Designing a Nanobody Against a Phage Terminase Small Subunit

The target is the P27 family phage terminase small subunit from Bradyrhizobium, and the binder is a nanobody; residues are numbered sequentially along each chain.

Target sequence: MTKSNGTAPKHLRKESGEFFKHVMRDFDLDEHHVILLTKACEALDRIEEARAAIKTHGLTYTDRFGTPRARTEVAIERDNRLAVARLFRELGLDLAADGKTAPPALPANR
Starting nanobody sequence: QVQLQESGGGLVQAGGSLRLSCAASGNITSDYRMGWYRQAPGKEREFVAGIFLTVLPDYADSVKGRFTISRDNAKNTVYLQMNSLKPEDTAVYYCAVTRLYPRSSGSAIYYWGQGTQVTVSS

Computed backbone of the complex, before any changes:
């Protein structure tokens, strides 16, 4: 169980851990939602790791028989992106920018 | 407090490309979403693209497949690569930063840049 608003689970990477702490600070989550938030942060970390590996190694490798195969990181990235979308929906977090946020007044007028 | 500085706008022929940059100064954290909006003459400001962290981009339907948003968290900078530009993409493009507060709309914080003009000629 997370102890305080300033503490994230130690296994989270820096950026997802900061996100975790800010959600915990701004919302009063019950235990179920804390578990979902933790899983969402884990999925974000897997996406980042998979994208880094793909950037370094490419989308494919050649197996021992000379056949090109997709790297497993391609599926990891895709599956965790879907998981984040589902977990964020269940948590009530909105990632979509729908244009409903009020724009500022025209910058030149302020 | 966050300050946003756009760059990269200009005049380009239809079919061409531009890359916009927006450097954020100040305390940008992982709960901030960065994005781009645009306002054409006689139209309301509209969403173009946004990205959470470096890995969750989102796009308006009118730009999907042509525009790519990316983010370098180490530099607190968001980029918008605009390809296959059309005259209807002509607008002032604004960088924006907001937080993810879908459970409480009263906690949303917006920071806006001053805008950069993109003009696409036929």
């Amino acid at each position: 169980m997370t102890k305080s608003n300033g503490t994230a689970p130690k296994h989270l990477r820096k950026e997802s851990g900061e996100f975790f702490k800010h959600v915990m600070r701004d919302f009063d989550l019950d235990e179920h939602h804390v578990i979902l938030l933790t899983k969402a942060c884990e999925a974000l970390d897997r996406i980042e790791e998979a994208r880094a590996a793909i950037k370094t190694h490419g989308l494919t490798y050649t197996d021992r028989f000379g056949t090109p195969r997709a790297r497993t990181e391609v599926a990891i990235e895709r599956d965790n992106r879907l998981a984040v979308a589902r977990l964020f929906r269940e948590l009530g977090l909105d990632l979509a920018a729908d244009g409903k946020t009020a724009p500022p007044a025209l910058p030149a007028n302020r | 407090q966050v300050q946003l500085q756009e760059s990269g706008g200009g005049l380009v022929q239809a079919g061409g490309s531009l890359r916009l940059s927006c450097a954020a100064s100040g305390n940008i954290t992982s709960d901030y979403r960065m994005g781009w909006y645009r306002q054409a003459p006689g139209k309301e400001r509209e969403f173009v693209a946004g990205i959470f962290l470096t890995v969750l981009p989102d796009y308006a339907d009118s730009v999907k497949g042509r525009f790519t948003i990316s983010r370098d968290n180490a530099k607190n900078t968001v980029y918008l690569q605009m390809n296959s530009l059309k005259p209807e993409d002509t607008a002032v493009y604004y960088c924006a930063v907001t937080r993810l507060y879908p459970r409480s709309s009263g906690s949303a914080i917006y920071y806006w840049g001053q805008g950069t003009q993109v003009t696409v000629s036929s």

Structures and outcomes alike are computed here, not measured: each effect on binding was judged from how a structure prediction model rated the interface.

1. The first round introduced the mutation Leu53Phe in CDR2 of the starting design. Leu53 rested against the target's Leu44. The variant was predicted to be neither a stronger nor a weaker binder, so the starting design remained the best so far. In the model, Phe53 still met Leu44 and also reached Glu15, Ser16 and Phe19 of the target. The larger ring found more surface, but the extra contacts brought no predicted gain, and the contacts do not explain why.

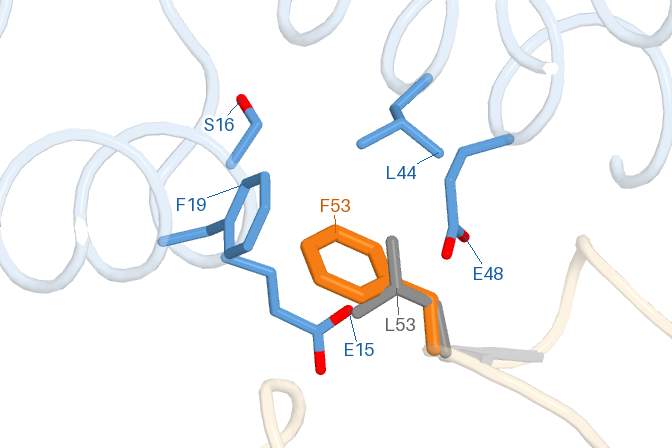
Leu53Phe, with the old side chain in gray, the new one in orange and the target's residues, including Glu15, Phe19 and Leu44, in blue. Dashes in these pictures mark polar contacts in a single prediction; the description keeps to bonds found in a majority of the models.

2. The next mutation, Pro102Gly, fell in CDR3. Pro102 lay against Leu93 of the target. The mutation had no predicted effect on binding, and the best design so far was unchanged. The model did not place the variant confidently, so its new contacts cannot be read. Since glycine has no side chain to offer, the proline was probably contributing little through its own.

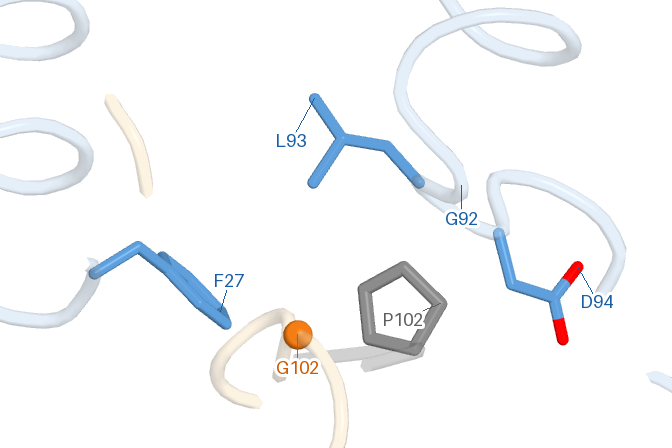
Pro102Gly, laid onto the earlier design's pose, near the target's Phe27, Gly92, Leu93 and Asp94.

3. Leu100Arg also changed CDR3. Leu100 sat against the target's Phe19 and Leu95, two hydrophobic residues. Engineered into the best design so far, the mutation was predicted to loosen binding to the target, and it was set aside. No reliable pose came with it. A likely reason is that arginine put a charge where a greasy side chain had been meeting greasy neighbors.

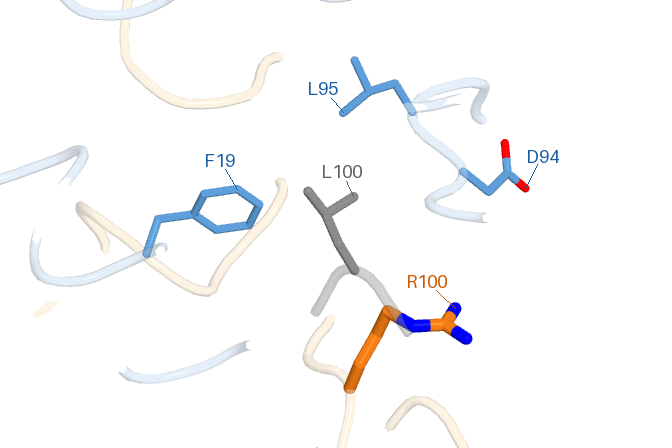
Leu100Arg, laid onto the earlier design's pose, near the target's Phe19, Asp94 and Leu95.

4. Arg103Gln replaced a charged CDR3 residue with a neutral polar one. Arg103 had been in contact with the target's Gly92. The predicted result was no shift in binding, and the starting design still stood as the best. The variant's pose was uncertain, so its contacts say nothing dependable. The positive charge at this position was apparently not essential in this design.

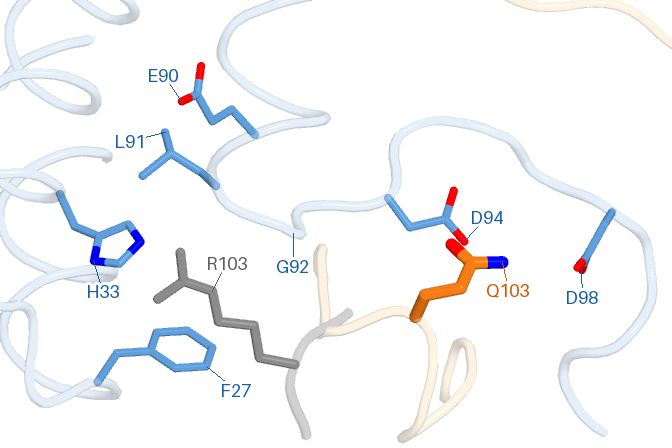
Arg103Gln, laid onto the earlier design's pose, near the target's His33, Gly92, Asp94 and Asp98.

5. Leu56Val shortened a hydrophobic side chain in CDR2. Leu56, like Leu53, touched Leu44 of the target. With this mutation, the complex was predicted to form less readily, and the variant was not kept. Its pose was not confident either. Valine is still hydrophobic but smaller, so lost reach toward Leu44 is a plausible cause.

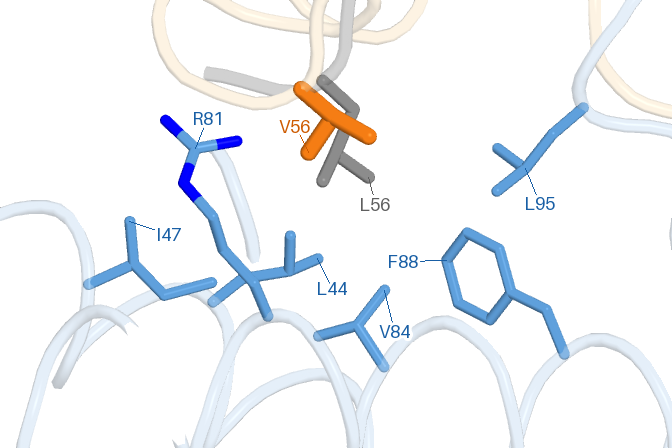
Leu56Val, with the target's Leu44, Ile47, Arg81, Val84, Phe88 and Leu95.

6. Leu53Ile returned to the CDR2 position tried in the first round, where the best design so far still had its leucine against the target's Leu44. The variant was predicted to bind neither more strongly nor more weakly, and it was not carried forward. Ile53 kept Leu44 and added Glu15 and Phe19. Leucine, isoleucine and phenylalanine all came out alike here, which suggests that the position accepts hydrophobic side chains of differing shape.

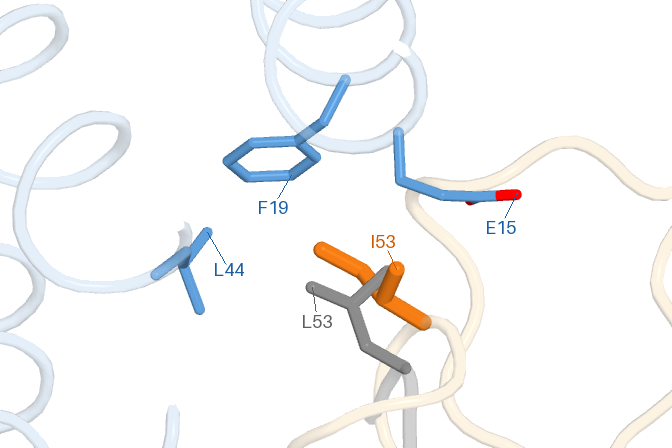
Leu53Ile, with the target's Glu15, Phe19 and Leu44.

7. Tyr110Gln exchanged an aromatic residue for a polar one near the end of CDR3. Tyr110 had no steady contact with the target. The mutation had no predicted effect on binding, leaving the best design so far in place. Gln110 made no steady contact either, although the binder's Val55 and Arg103 lost their contacts with the target's Arg51 and Gly92. A side chain that was not engaging the target was probably easy to replace.

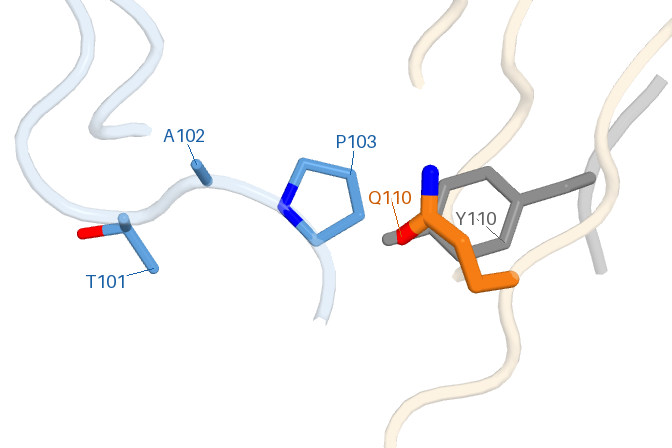
Tyr110Gln, with the target's Thr101, Ala102 and Pro103.

8. Tyr101Ser removed another aromatic ring from CDR3. Tyr101 had been lying against Phe27 of the target. Engineered into the best design so far, the mutation was predicted to preserve binding to the target, and no change was adopted. The new serine was not placed with confidence. The ring's contact with Phe27 was probably worth little in this design.

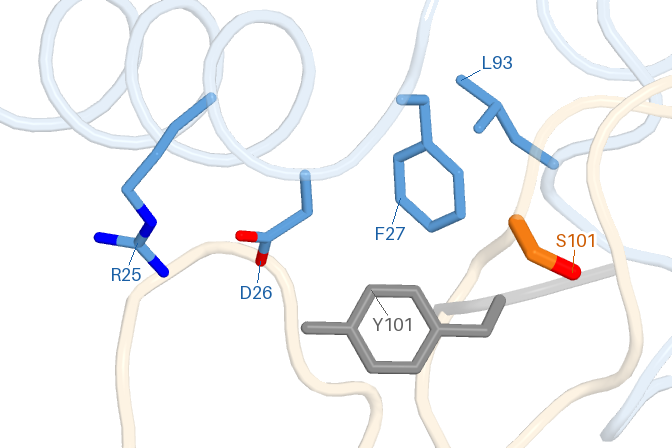
Tyr101Ser, with the target's Arg25, Asp26, Phe27 and Leu93.

9. Arg33Ser put a short polar residue in place of a long, charged one in CDR1. Arg33 touched the target's Ala97. The predicted result was a decline in binding, and the arginine was retained. The pose was again uncertain. Serine is much smaller, so it probably could not fill the space that arginine had covered.

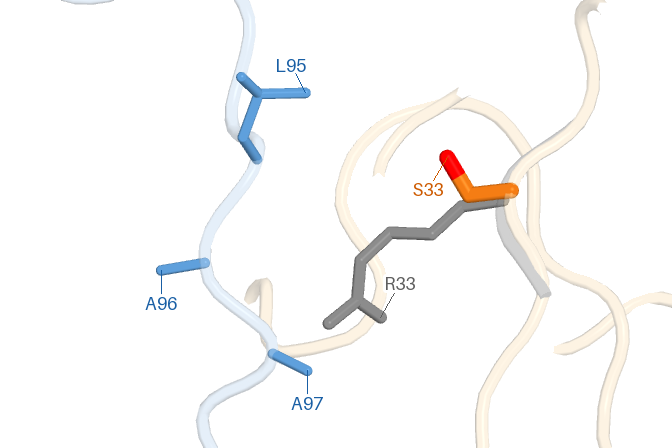
Arg33Ser, laid onto the earlier design's pose, near the target's Leu95, Ala96 and Ala97.

10. Phe52Asn changed a CDR2 residue that sat against two aromatic residues of the target, Phe19 and Phe88. With asparagine there, the complex was predicted to form less readily, and the mutation was dropped. The model offered no trustworthy pose for it. Asparagine is polar and lacks a ring, which likely made it a poor partner for this hydrophobic patch.

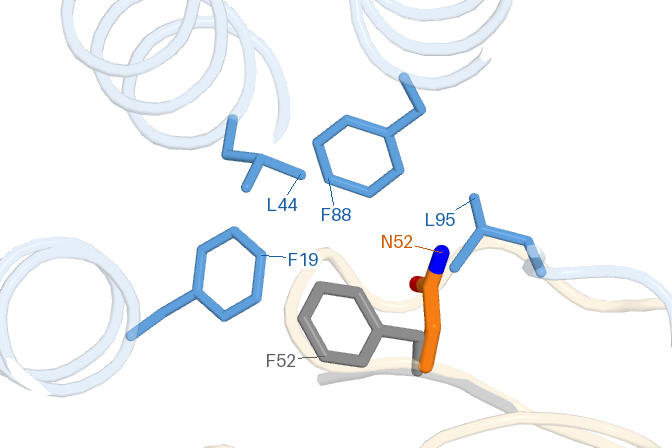
Phe52Asn, laid onto the earlier design's pose, near the target's Phe19, Leu44, Phe88 and Leu95.

11. Pro102Phe revisited the CDR3 position where glycine had been tried. In the best design so far, still the starting one, Pro102 met only Leu93 of the target. The new variant was predicted to be the stronger binder by a large margin, and it became the best design so far. Phe102 touched the target's Phe27, Leu29, Leu91, Gly92 and Leu93. The whole pose shifted as well: Arg33 reached Leu95 and Leu53 reached Glu15, while Tyr101 left Phe27 and Trp112 left Pro103. A large hydrophobic side chain meeting a largely hydrophobic patch is the likely source of the gain, though the shift may have contributed.

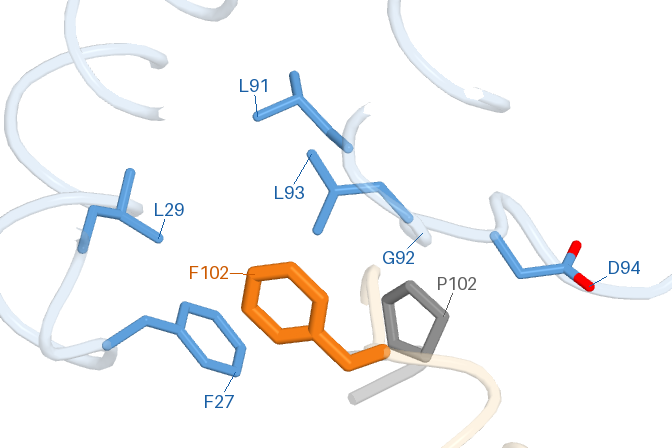
Pro102Phe, with the target's Phe27, Leu29, Leu91, Gly92, Leu93 and Asp94.

12. Ala108Pro was made in CDR3 of the design now carrying Phe102. Ala108 touched the target's Ala96. The mutation had no predicted effect on binding, and the Phe102 design stayed the best. Pro108 had no steady contact with the target. Arg103 lost a salt bridge with Asp94 and Tyr110 lost Ala96, while the binder's Tyr37 and Arg45 gained Pro103 and Leu106. These gains and losses may have offset one another.

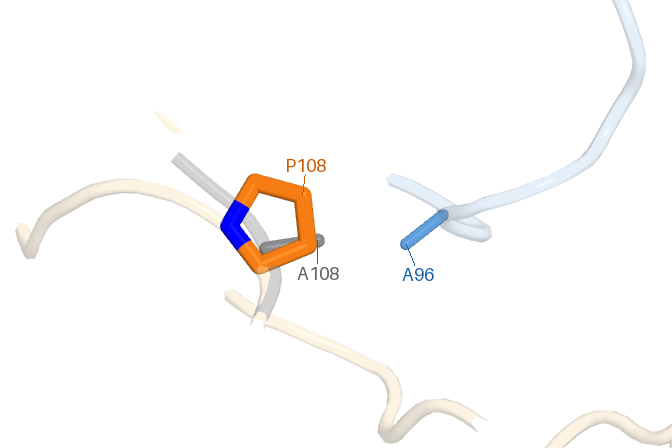
Ala108Pro, with the target's Ala96.

13. Ser30Gly took away a small polar side chain in CDR1. Ser30 made only slight contact with the target's Glu18 and His22. Engineered into the best design so far, the mutation was predicted to loosen binding to the target, and it was rejected. Gly30 had no steady contact, and elsewhere Arg33 lost Leu95 and Tyr101 lost Ala96. Glycine's flexibility may have unsettled the loop, but the contacts do not settle the matter.

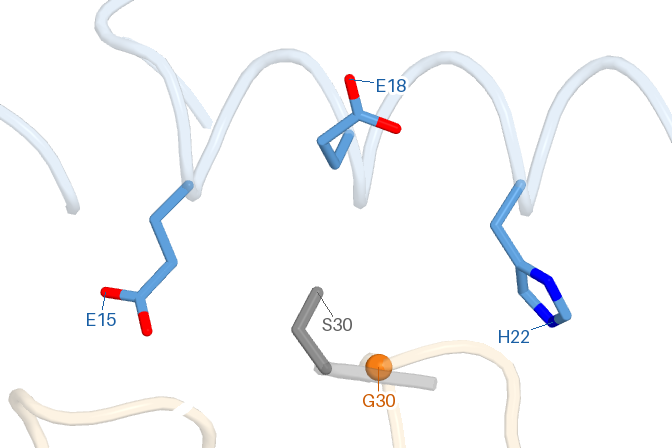
Ser30Gly, with the target's Glu15, Glu18 and His22.

14. Pro57Ser altered the CDR2 residue that lay against Arg51 of the target. The predicted result was a decline in binding, so the proline stayed. Ser57 gave up Arg51 and made a hydrogen bond to the target's Arg81 through its own backbone. Arg103 also lost a hydrogen bond to the backbone of Arg89, and Trp112 lost Pro107. The one new bond apparently did not make up for these losses.

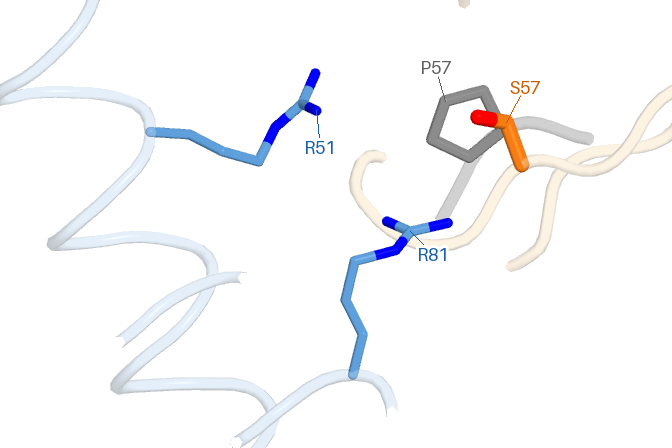
Pro57Ser, with the target's Arg51 and Arg81.

15. Asp31Leu replaced a negatively charged residue in CDR1 with a hydrophobic one. Asp31 sat against the target's Phe19 and His22. With leucine there, the complex was predicted to form far more readily, and the variant, which kept Phe102, became the best design so far. Leu31 held Phe19 and His22 and added Val23, Asp26 and Phe27, and the neighboring Ser30 gained Phe19 and a hydrogen bond to His22. The likely reason is a better hydrophobic match, perhaps helped by removing a negative charge near the target's Asp26; this one variant cannot separate the two.

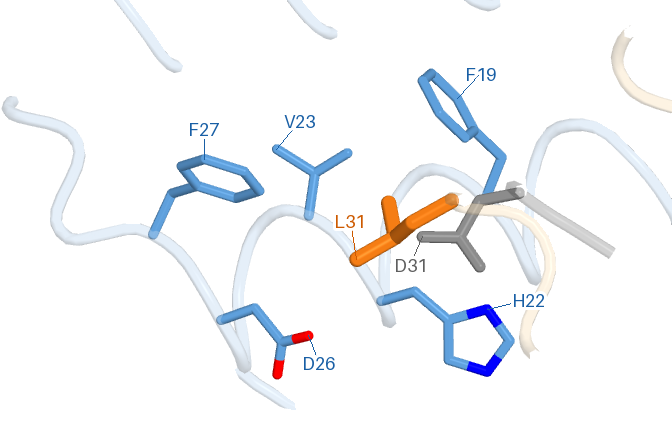
Asp31Leu, with the target's Phe19, His22, Val23, Asp26 and Phe27.

16. Phe102Ile tested the CDR3 phenylalanine gained earlier, now in the design that also carried Leu31. Phe102 was touching the target's Phe27 and Leu93. The variant was predicted to be neither stronger nor weaker, and the phenylalanine was kept. Ile102 held Phe27 but not Leu93, and Leu56 and Pro57 lost contacts with Arg81. Hydrophobic character may therefore matter more here than an aromatic ring.

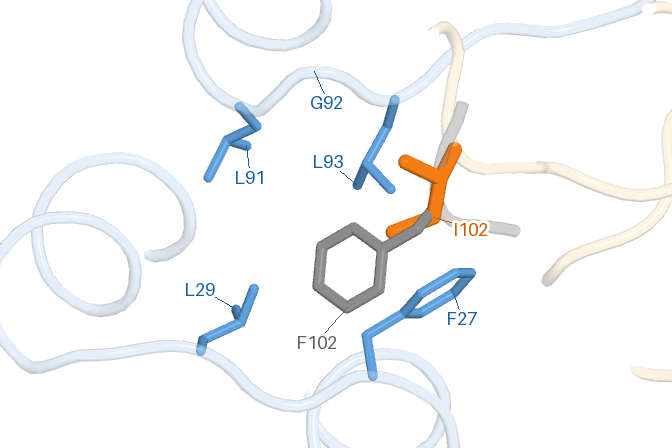
Phe102Ile, with the target's Phe27, Leu29, Leu91, Gly92 and Leu93.

17. Tyr101Gly stripped the side chain from a CDR3 position already tried as serine. In the best design so far, Tyr101 lay against the target's Asp94 and Leu95 and shared a backbone-to-backbone hydrogen bond with Asp94. The mutation had no predicted effect on binding, and the tyrosine remained. Gly101 kept the backbone bond, though Leu100 lost Phe88 and Arg103 lost Gly92. As with serine, losing the ring carried no predicted cost.

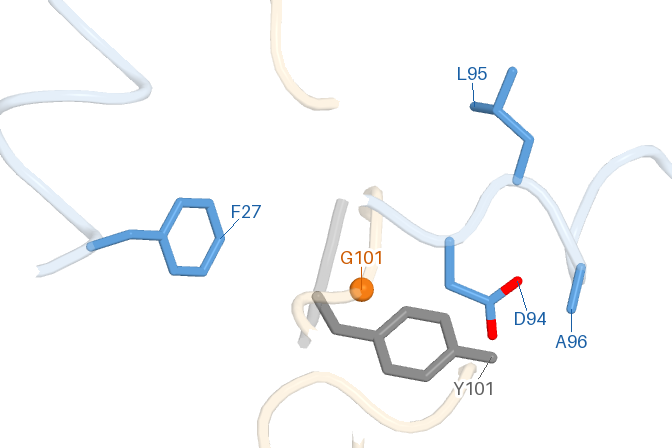
Tyr101Gly, with the target's Phe27, Asp94, Leu95 and Ala96.

18. Tyr101Arg placed a positive charge at the same position, where the tyrosine still touched Asp94 and Leu95 and held its backbone bond to Asp94. Engineered into the best design so far, the mutation was predicted to tighten binding to the target, a plain gain, and it was adopted. Arg101 kept the backbone bond and added a salt bridge with Asp94. Arg99 also gained Phe27, while Leu56 and Pro57 lost Arg81. The attraction between opposite charges is the likely reason, since removing the ring alone had changed nothing.

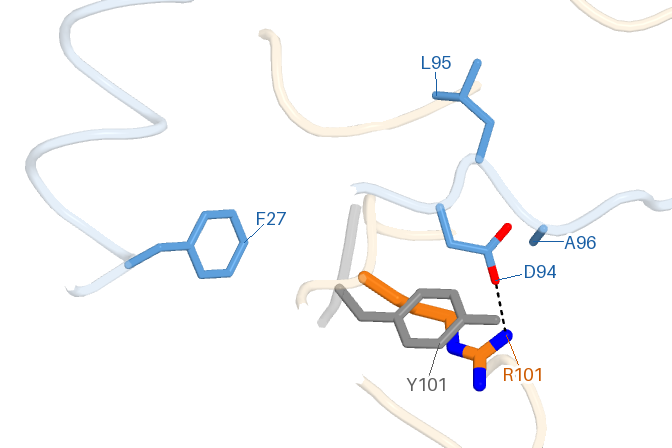
Tyr101Arg, with the target's Phe27, Asp94, Leu95 and Ala96.

The best design overall was therefore the one carrying Asp31Leu, Tyr101Arg and Pro102Phe, predicted to bind far more strongly than the starting nanobody.

Final nanobody sequence: QVQLQESGGGLVQAGGSLRLSCAASGNITSLYRMGWYRQAPGKEREFVAGIFLTVLPDYADSVKGRFTISRDNAKNTVYLQMNSLKPEDTAVYYCAVTRLRFRSSGSAIYYWGQGTQVTVSS

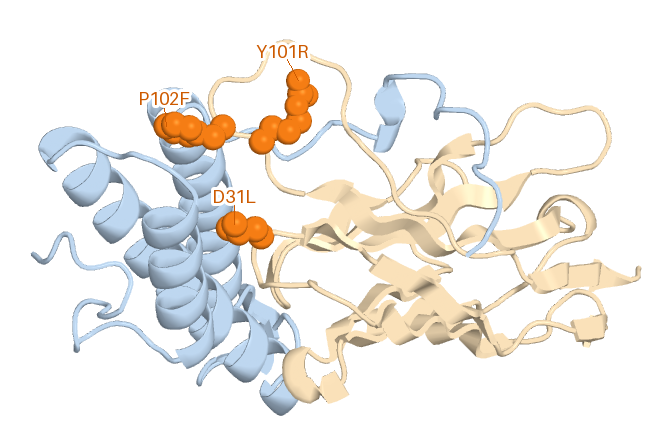
The whole final complex, with the target in pale blue, the binder in pale orange and the side chains that differ from the start as orange spheres.

Taken together, the predictions favor a binder that meets this target's hydrophobic surface with hydrophobic side chains and saves charge for places where an opposite charge waits. At position 31, leucine was favored over aspartate, beside Phe19, His22 and Phe27. At 102, a bulky hydrophobic residue was favored: phenylalanine far surpassed proline, isoleucine matched phenylalanine, and glycine did no better than proline. Positions 52 and 100 appear to need their phenylalanine and leucine, so polar or charged replacements there are best avoided. Position 56 favored leucine over the smaller valine, whereas 53 accepted leucine, isoleucine or phenylalanine.

At position 101, arginine was favored for its likely pairing with Asp94, while tyrosine, serine and glycine seemed interchangeable. Arg33, Ser30 and Pro57 are best kept, although each was tested with only one replacement and the reason for Ser30 is unclear. Positions 103, 108 and 110 tolerated the single changes tried, which makes them less promising places to look for large gains. Several of these tests were made before the later mutations were in place, so their lessons may not transfer fully to the final design.